# Reading the interface of a minibinder against BadM/Rrf15

The starting design is an 80-residue minibinder that lays two helices against the transcriptional regulator BadM/Rrf15 from Acidocella. All structures here are computed, and every verdict on binding is a prediction drawn from them, not a measurement.

Target sequence: MLSQKCKYALQALMVLARENSDQLLLVSEIAERENLPKKFLEAILLELNRNGLVRSRRGRGGGYALAKPADLITFGQVIRIMDGALAPLACVSVNYYRRCDECRDEQACEIRRVMRRVRDAIANELDGTSLAKALADGKLPAEISA

Starting binder: MSEAFLRSYLRMGLLYYAEENRGRADPDEFRRIMEEEFEEYERERGASEEFRRAFDRLFREQLRELRRIIRREEEEARRR

On binder helix 1, F5, S8, Y9 and M12 gather around the target's N35–P37 loop. Binder Y16 lies against target K5, Y8, F40 and I44, while binder E19 hydrogen-bonds to the backbone of target Q4 and K5. Helix 2 covers target F40 with I33 and M34, and its charged side chains pair with target K38, K39 and E32.

## Trial 1: Y9M+E37D

The predicted consequence of Y9M+E37D is greatly weakened binding. In the start, binder Y9 rests on the target's N35–P37 loop, and binder E37 hydrogen-bonds to the backbone of target K38 and K39. Both side chains shrink, but the variant cannot be placed reliably, so its contacts offer no explanation. The start is kept.

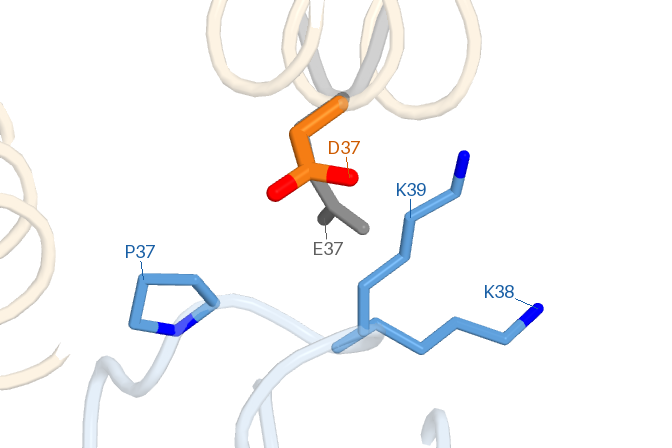
E37D near target P37, K38 and K39, with the variant overlaid on the earlier pose (old side chain gray, new one orange, target residues blue). Only one of the repeated predictions is pictured each time, with dashes for its possible hydrogen bonds; the description keeps to bonds found in a majority of the models.

## Trial 2: M12N+E44R

If M12N+E44R is made, binding is predicted to be far better. Like the methionine, binder N12 lies against target Y8, but it adds hydrogen bonds to that residue and to the backbone of target N35. On helix 2, E44 has no stable partner, whereas R44 forms a salt bridge with target E32. Either polar match could account for the gain, and the pair carries forward as the best design so far.

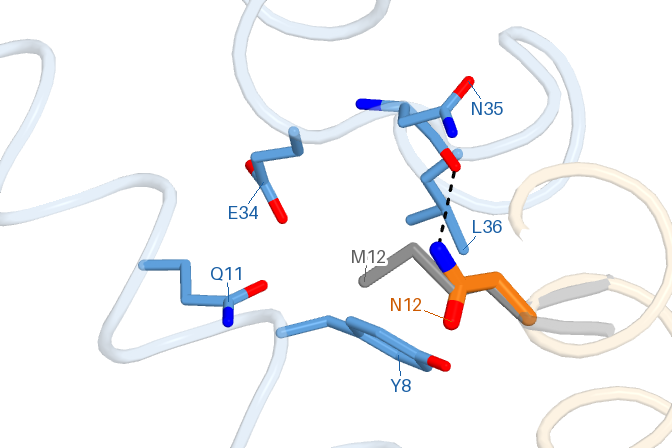
M12N among target Y8, N35 and L36.

## Trial 3: I33V+E40L

Given I33V+E40L, the model expects diminished binding. The shorter binder V33 still reaches target F40 but loses target K39, and the neutral L40 gives up binder E40's salt bridge to target K38. Either loss on helix 2 may matter, and neither edit is kept.

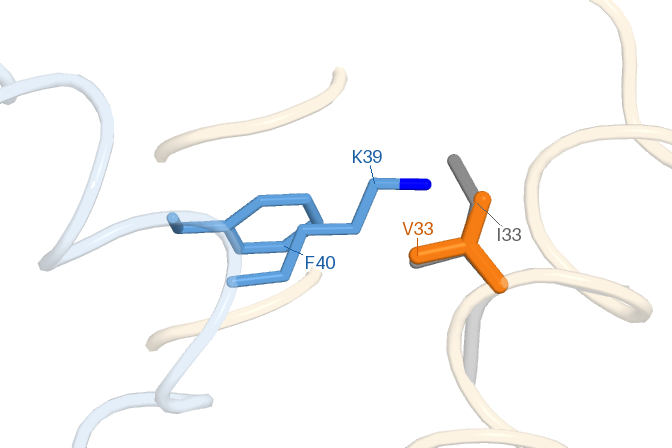
I33V beside target K39 and F40.

## Trial 4: Y17Q+R44L

The computed consequence of Y17Q+R44L is much weaker binding. The edits remove the binder ring that leans on target F40 and the positive charge that pairs with target E32. No trustworthy complex emerges to show which matters more, and both are dropped.

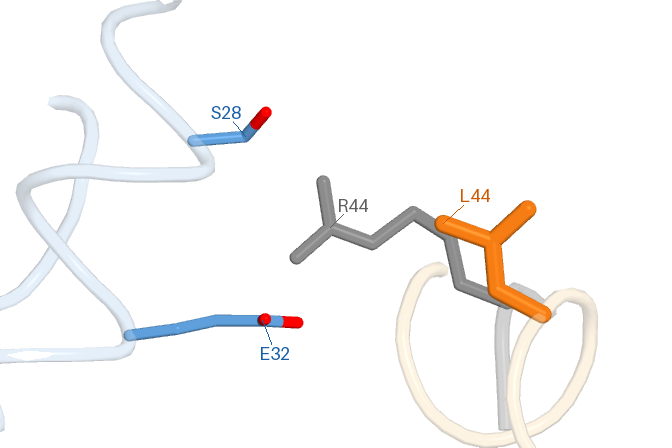
R44L near target S28 and E32.

## Trial 5: F5Y

If F5Y is made, predicted binding is comparable. The ring, early in binder helix 1, stays against target N35, and the tyrosine adds a hydrogen bond to it. That bond may merely replace one to water, for little net gain. The binder keeps F5.

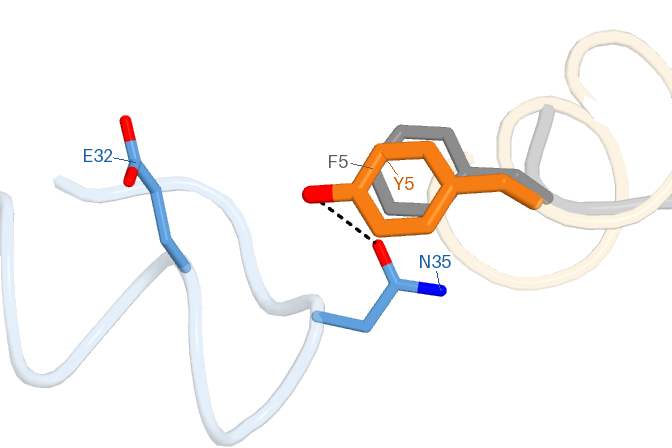
F5Y beside target E32 and N35.

## Trial 6: N12F+Y16I

Given N12F+Y16I, the model expects sharply diminished binding. Phenylalanine lacks the amide that binder N12 offers to target Y8 and N35, and isoleucine is probably too short to span binder Y16's patch around target F40. These are inferences, since the variant has no dependable placement. It is set aside.

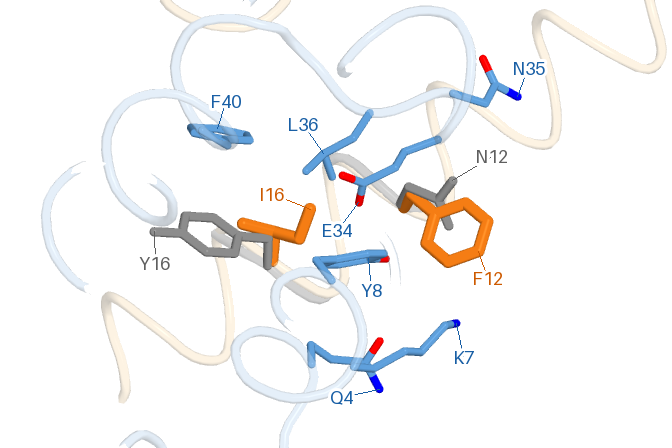
N12F+Y16I overlaid on the earlier pose, near target Y8, N35, L36 and F40.

## Trial 7: E37I+R44E

E37I+R44E results in greatly weakened predicted binding. Binder I37 touches target P37 and K39, but its hydrocarbon side chain cannot keep the glutamate's hydrogen bonds to the backbone of target K38 and K39. Binder E44 loses the salt bridge to target E32 and only grazes target K38. The remaining packing seems a poor substitute for these polar links, and the pair is rejected.

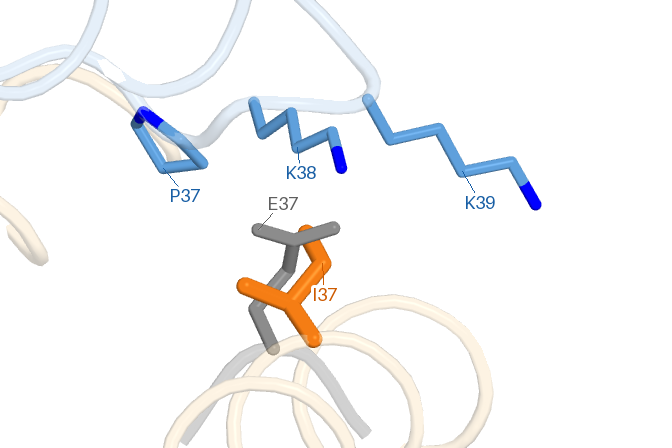
E37I against target P37, K38 and K39.

## Trial 8: M34W

If M34W is made, binding is expected to be far poorer. Binder M34 fits against target P37 and F40, while tryptophan finds no lasting contact. Helix 1 also loses backbone hydrogen bonds with target K5, Y8 and N35, suggesting that the bulky ring on helix 2 shifts how the whole binder sits. M34 stays.

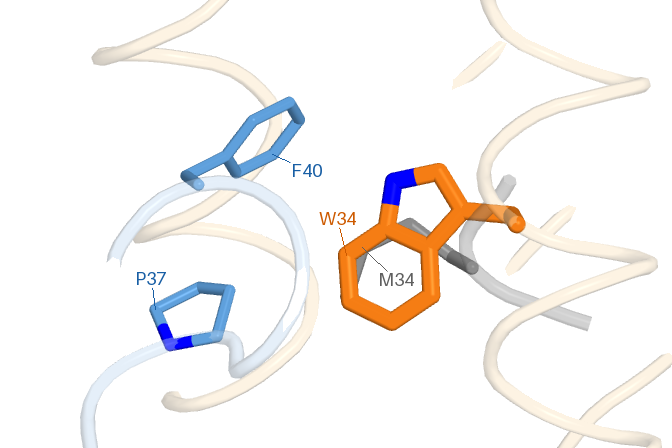
M34W near target P37 and F40.

## Trial 9: Y9M

Given Y9M, the model expects improved binding. Binder M9 covers target N35, L36 and P37, as the tyrosine does. Binder S8 now packs against target N35 and binder N12 against target L36, although binder F5 loses its backbone hydrogen bond. A flexible side chain may let helix 1 settle more closely onto the loop. This becomes the best design so far.

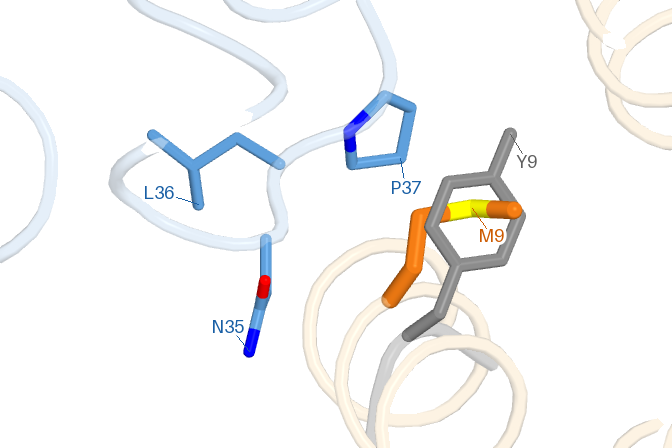
Y9M along target N35, L36 and P37.

## Trial 10: M9R+L15V

The predicted consequence of M9R+L15V is roughly preserved binding. Binder R9 keeps the loop contacts and hydrogen-bonds to target N35, and binder V15 still meets target Q4. Binder Y16 gains packing, but N12 loses its hydrogen bonding with target Y8. Gains and losses may cancel, and the binder retains M9 and L15.

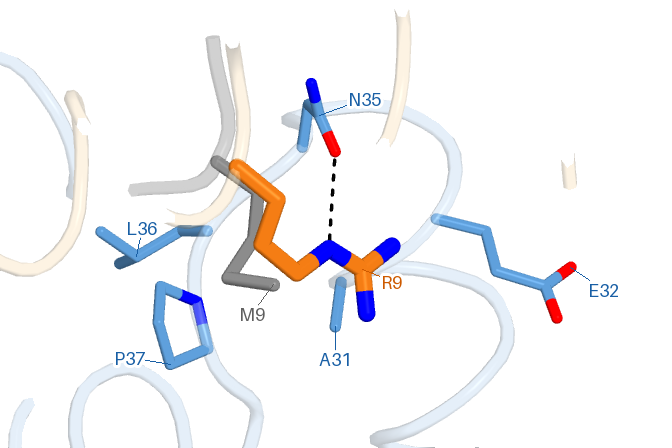
M9R near target E32, N35, L36 and P37.

## Trial 11: E20Y

If E20Y is made, modelled binding is poorer. Binder E20, on helix 1, only brushes target K5, and tyrosine makes no consistent contact, so contacts explain little. The loss of a longer-range attraction between acid and lysine is one possibility. E20 stays.

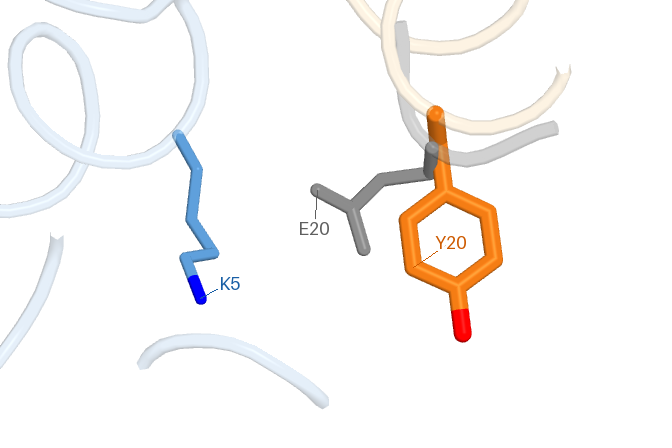
E20Y near target K5.

## Trial 12: N12A+Y16F

Given N12A+Y16F, expected binding is greatly diminished. Binder F16 touches the same target residues as the tyrosine, without its hydroxyl. Binder A12 keeps a backbone hydrogen bond to target Y8 but loses the amide's bonds to target Y8 and N35, and binder S8's bond to target N35 also goes. The thinner polar network is a plausible cause, though the missing hydroxyl may contribute. Neither edit is kept.

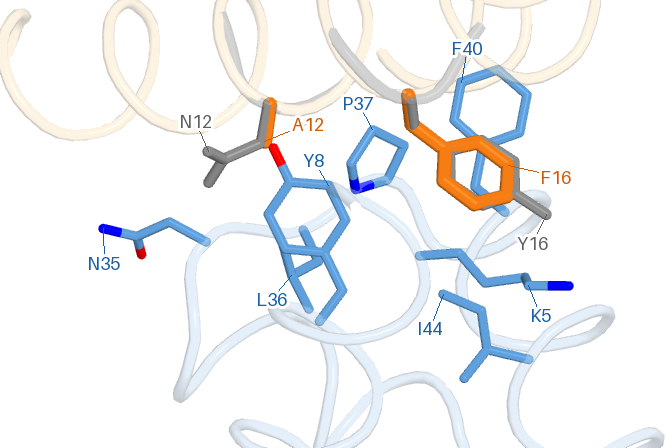
N12A+Y16F among target K5, Y8, N35, F40 and I44.

## Trial 13: N12A+Y16I

N12A+Y16I leads to severely weakened binding in the prediction. Binder N12's amide and Y16's ring, both neighbors of target Y8, are gone, and no convincing bound arrangement appears. Trial 12 does yield one with the same alanine, hinting that a ring at binder position 16 helps seat helix 1. The variant is discarded.

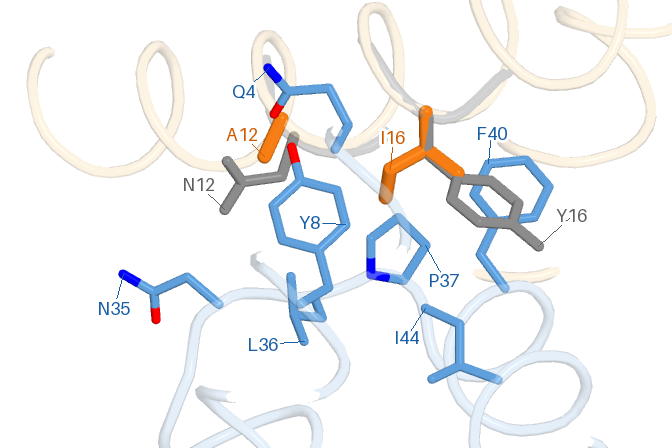
N12A+Y16I overlaid on the earlier pose, near target Y8, N35, F40 and I44.

## Trial 14: L15I

If L15I is made, binding is predicted to be poorer. Either side chain touches target Q4, but with isoleucine, binder S8 and M9 no longer pack against target N35, and binder N12 loses its backbone hydrogen bond to target Y8. Helix 1 may shift subtly. Branching near the backbone is an incomplete explanation, since valine is tolerated alongside M9R in trial 10. L15 stays.

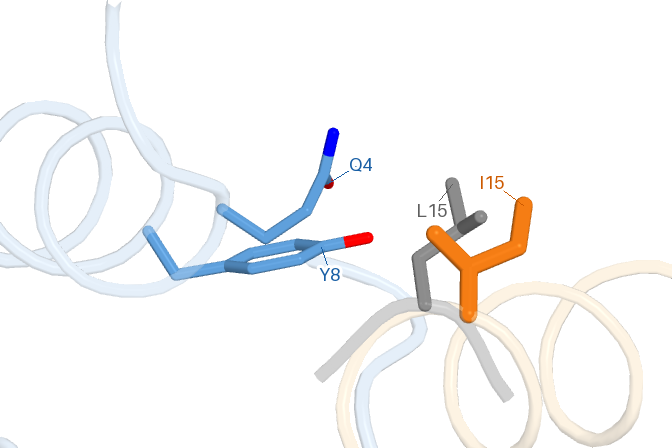
L15I beside target Q4 and Y8.

## Trial 15: G13V+Y41E

Given G13V+Y41E, the model expects much diminished binding. Binder G13 only skims target P37 and F40. Valine presses against both, yet binder S8 and M9 lose contact with target N35, as if the added bulk props helix 1 away. On helix 2, Y41E removes packing against target E32 and introduces a like charge. Either edit could be responsible, and both are dropped.

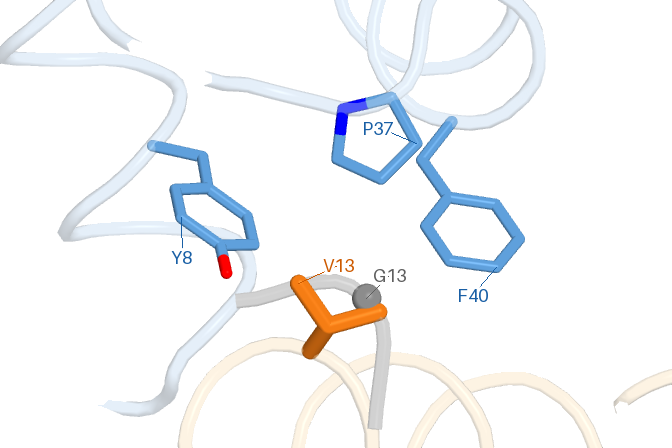
G13V among target Y8, P37 and F40.

## Trial 16: M1R+E37D

The computed consequence of M1R+E37D is strengthened binding. Binder position 1, in a loop, has no stable target contact before or after. Binder D37 keeps the glutamate's hydrogen bonds to the backbone of target K38 and K39, while binder I33 and E40 gain packing against those lysines. The shorter acid may draw helix 2 closer, though binder R44 now approaches the like charge of target K38, and an effect of M1R cannot be excluded.

This becomes the best design so far. It contains both edits from trial 1, so their effect evidently depends on the surrounding sequence.

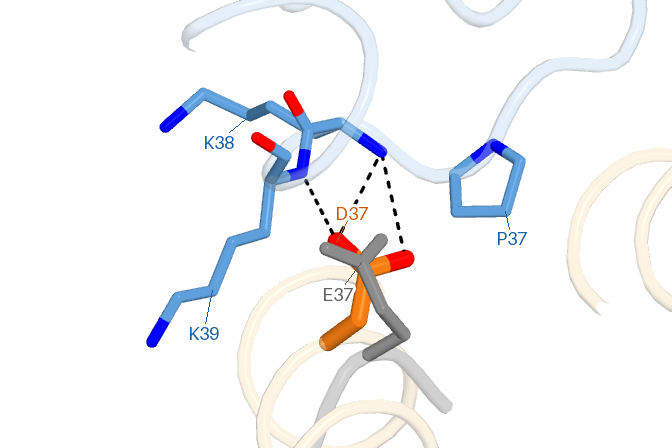
E37D against target P37, K38 and K39.

## Trial 17: Y16D

If Y16D is made, binding is expected to be far poorer. A short, charged side chain replaces the binder ring that spans target K5, Y8, F40 and I44, and the variant cannot be positioned with confidence. This largely nonpolar patch probably needs a broad surface to cover it. Y16 stays.

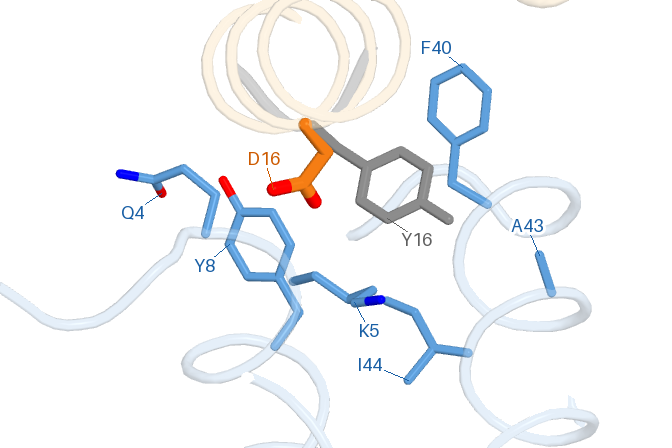
Y16D overlaid on the earlier pose, near target K5, Y8, F40 and I44.

## Trial 18: G13Y+Y16T

Given G13Y+Y16T, the model expects greatly diminished binding. The binder loses its ring at position 16 and gains one at position 13, where there may be little room beside target P37 and F40. Without a reliable complex this remains conjecture, and neither edit is kept.

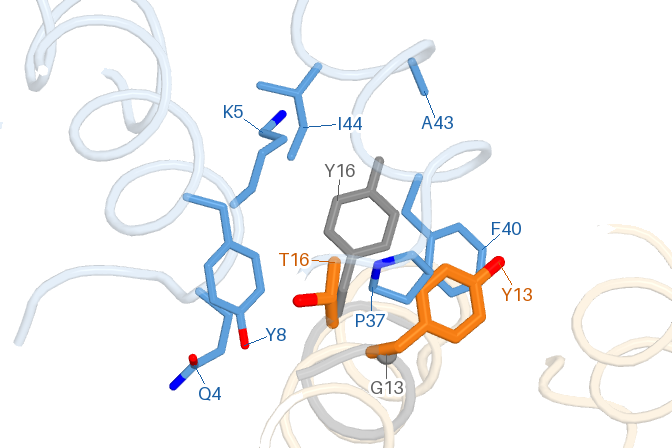
G13Y+Y16T overlaid on the earlier pose, near target Y8, P37, F40 and I44.

## The overall best design

The design from trial 16 ranks highest. It carries M1R+Y9M+M12N+E37D+E44R and is predicted to bind far better than the start, with a confidently modelled interface.

Final binder: RSEAFLRSMLRNGLLYYAEENRGRADPDEFRRIMEEDFEEYERRRGASEEFRRAFDRLFREQLRELRRIIRREEEEARRR

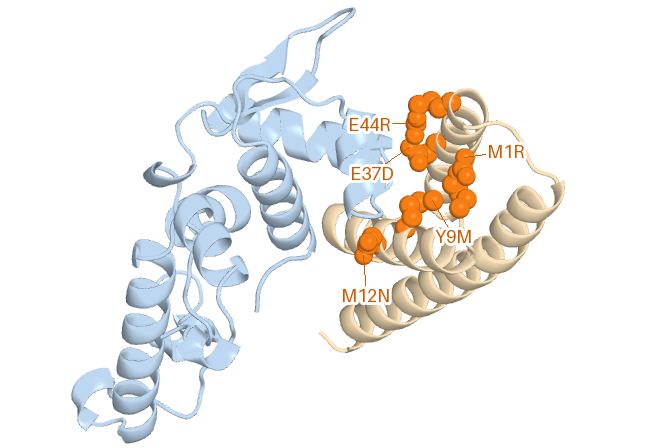
The final complex, with the target pale blue, the binder pale orange and the side chains that differ from the start as orange spheres.

## What this target wants from a binder

On binder helix 1, the predictions favor tyrosine at 16 over target Y8, F40 and I44, and a flexible methionine at 9 along the target's N35–P37 loop. Leucine is preferred to isoleucine at 15. The best design also has a small hydrogen-bonding amide at 12, glycine at 13 and acids at 19 and 20, although N12 and G13 are never tested alone and E19 is never varied.

On helix 2, the predictions favor methionine over tryptophan at 34, against target P37 and F40. The leading designs place an acid at 37 against the backbone of target K38 and K39, another at 40 beside target K38, and arginine at 44 opposite target E32, though this evidence comes from paired edits.

The predictions argue against removing the ring at binder position 16 or adding bulk at 34. Less directly, they disfavor enlarging 13 or trading matched polar groups for hydrophobic ones. An extra contact alone does not ensure better predicted binding, so judge each edit by what happens across the whole interface.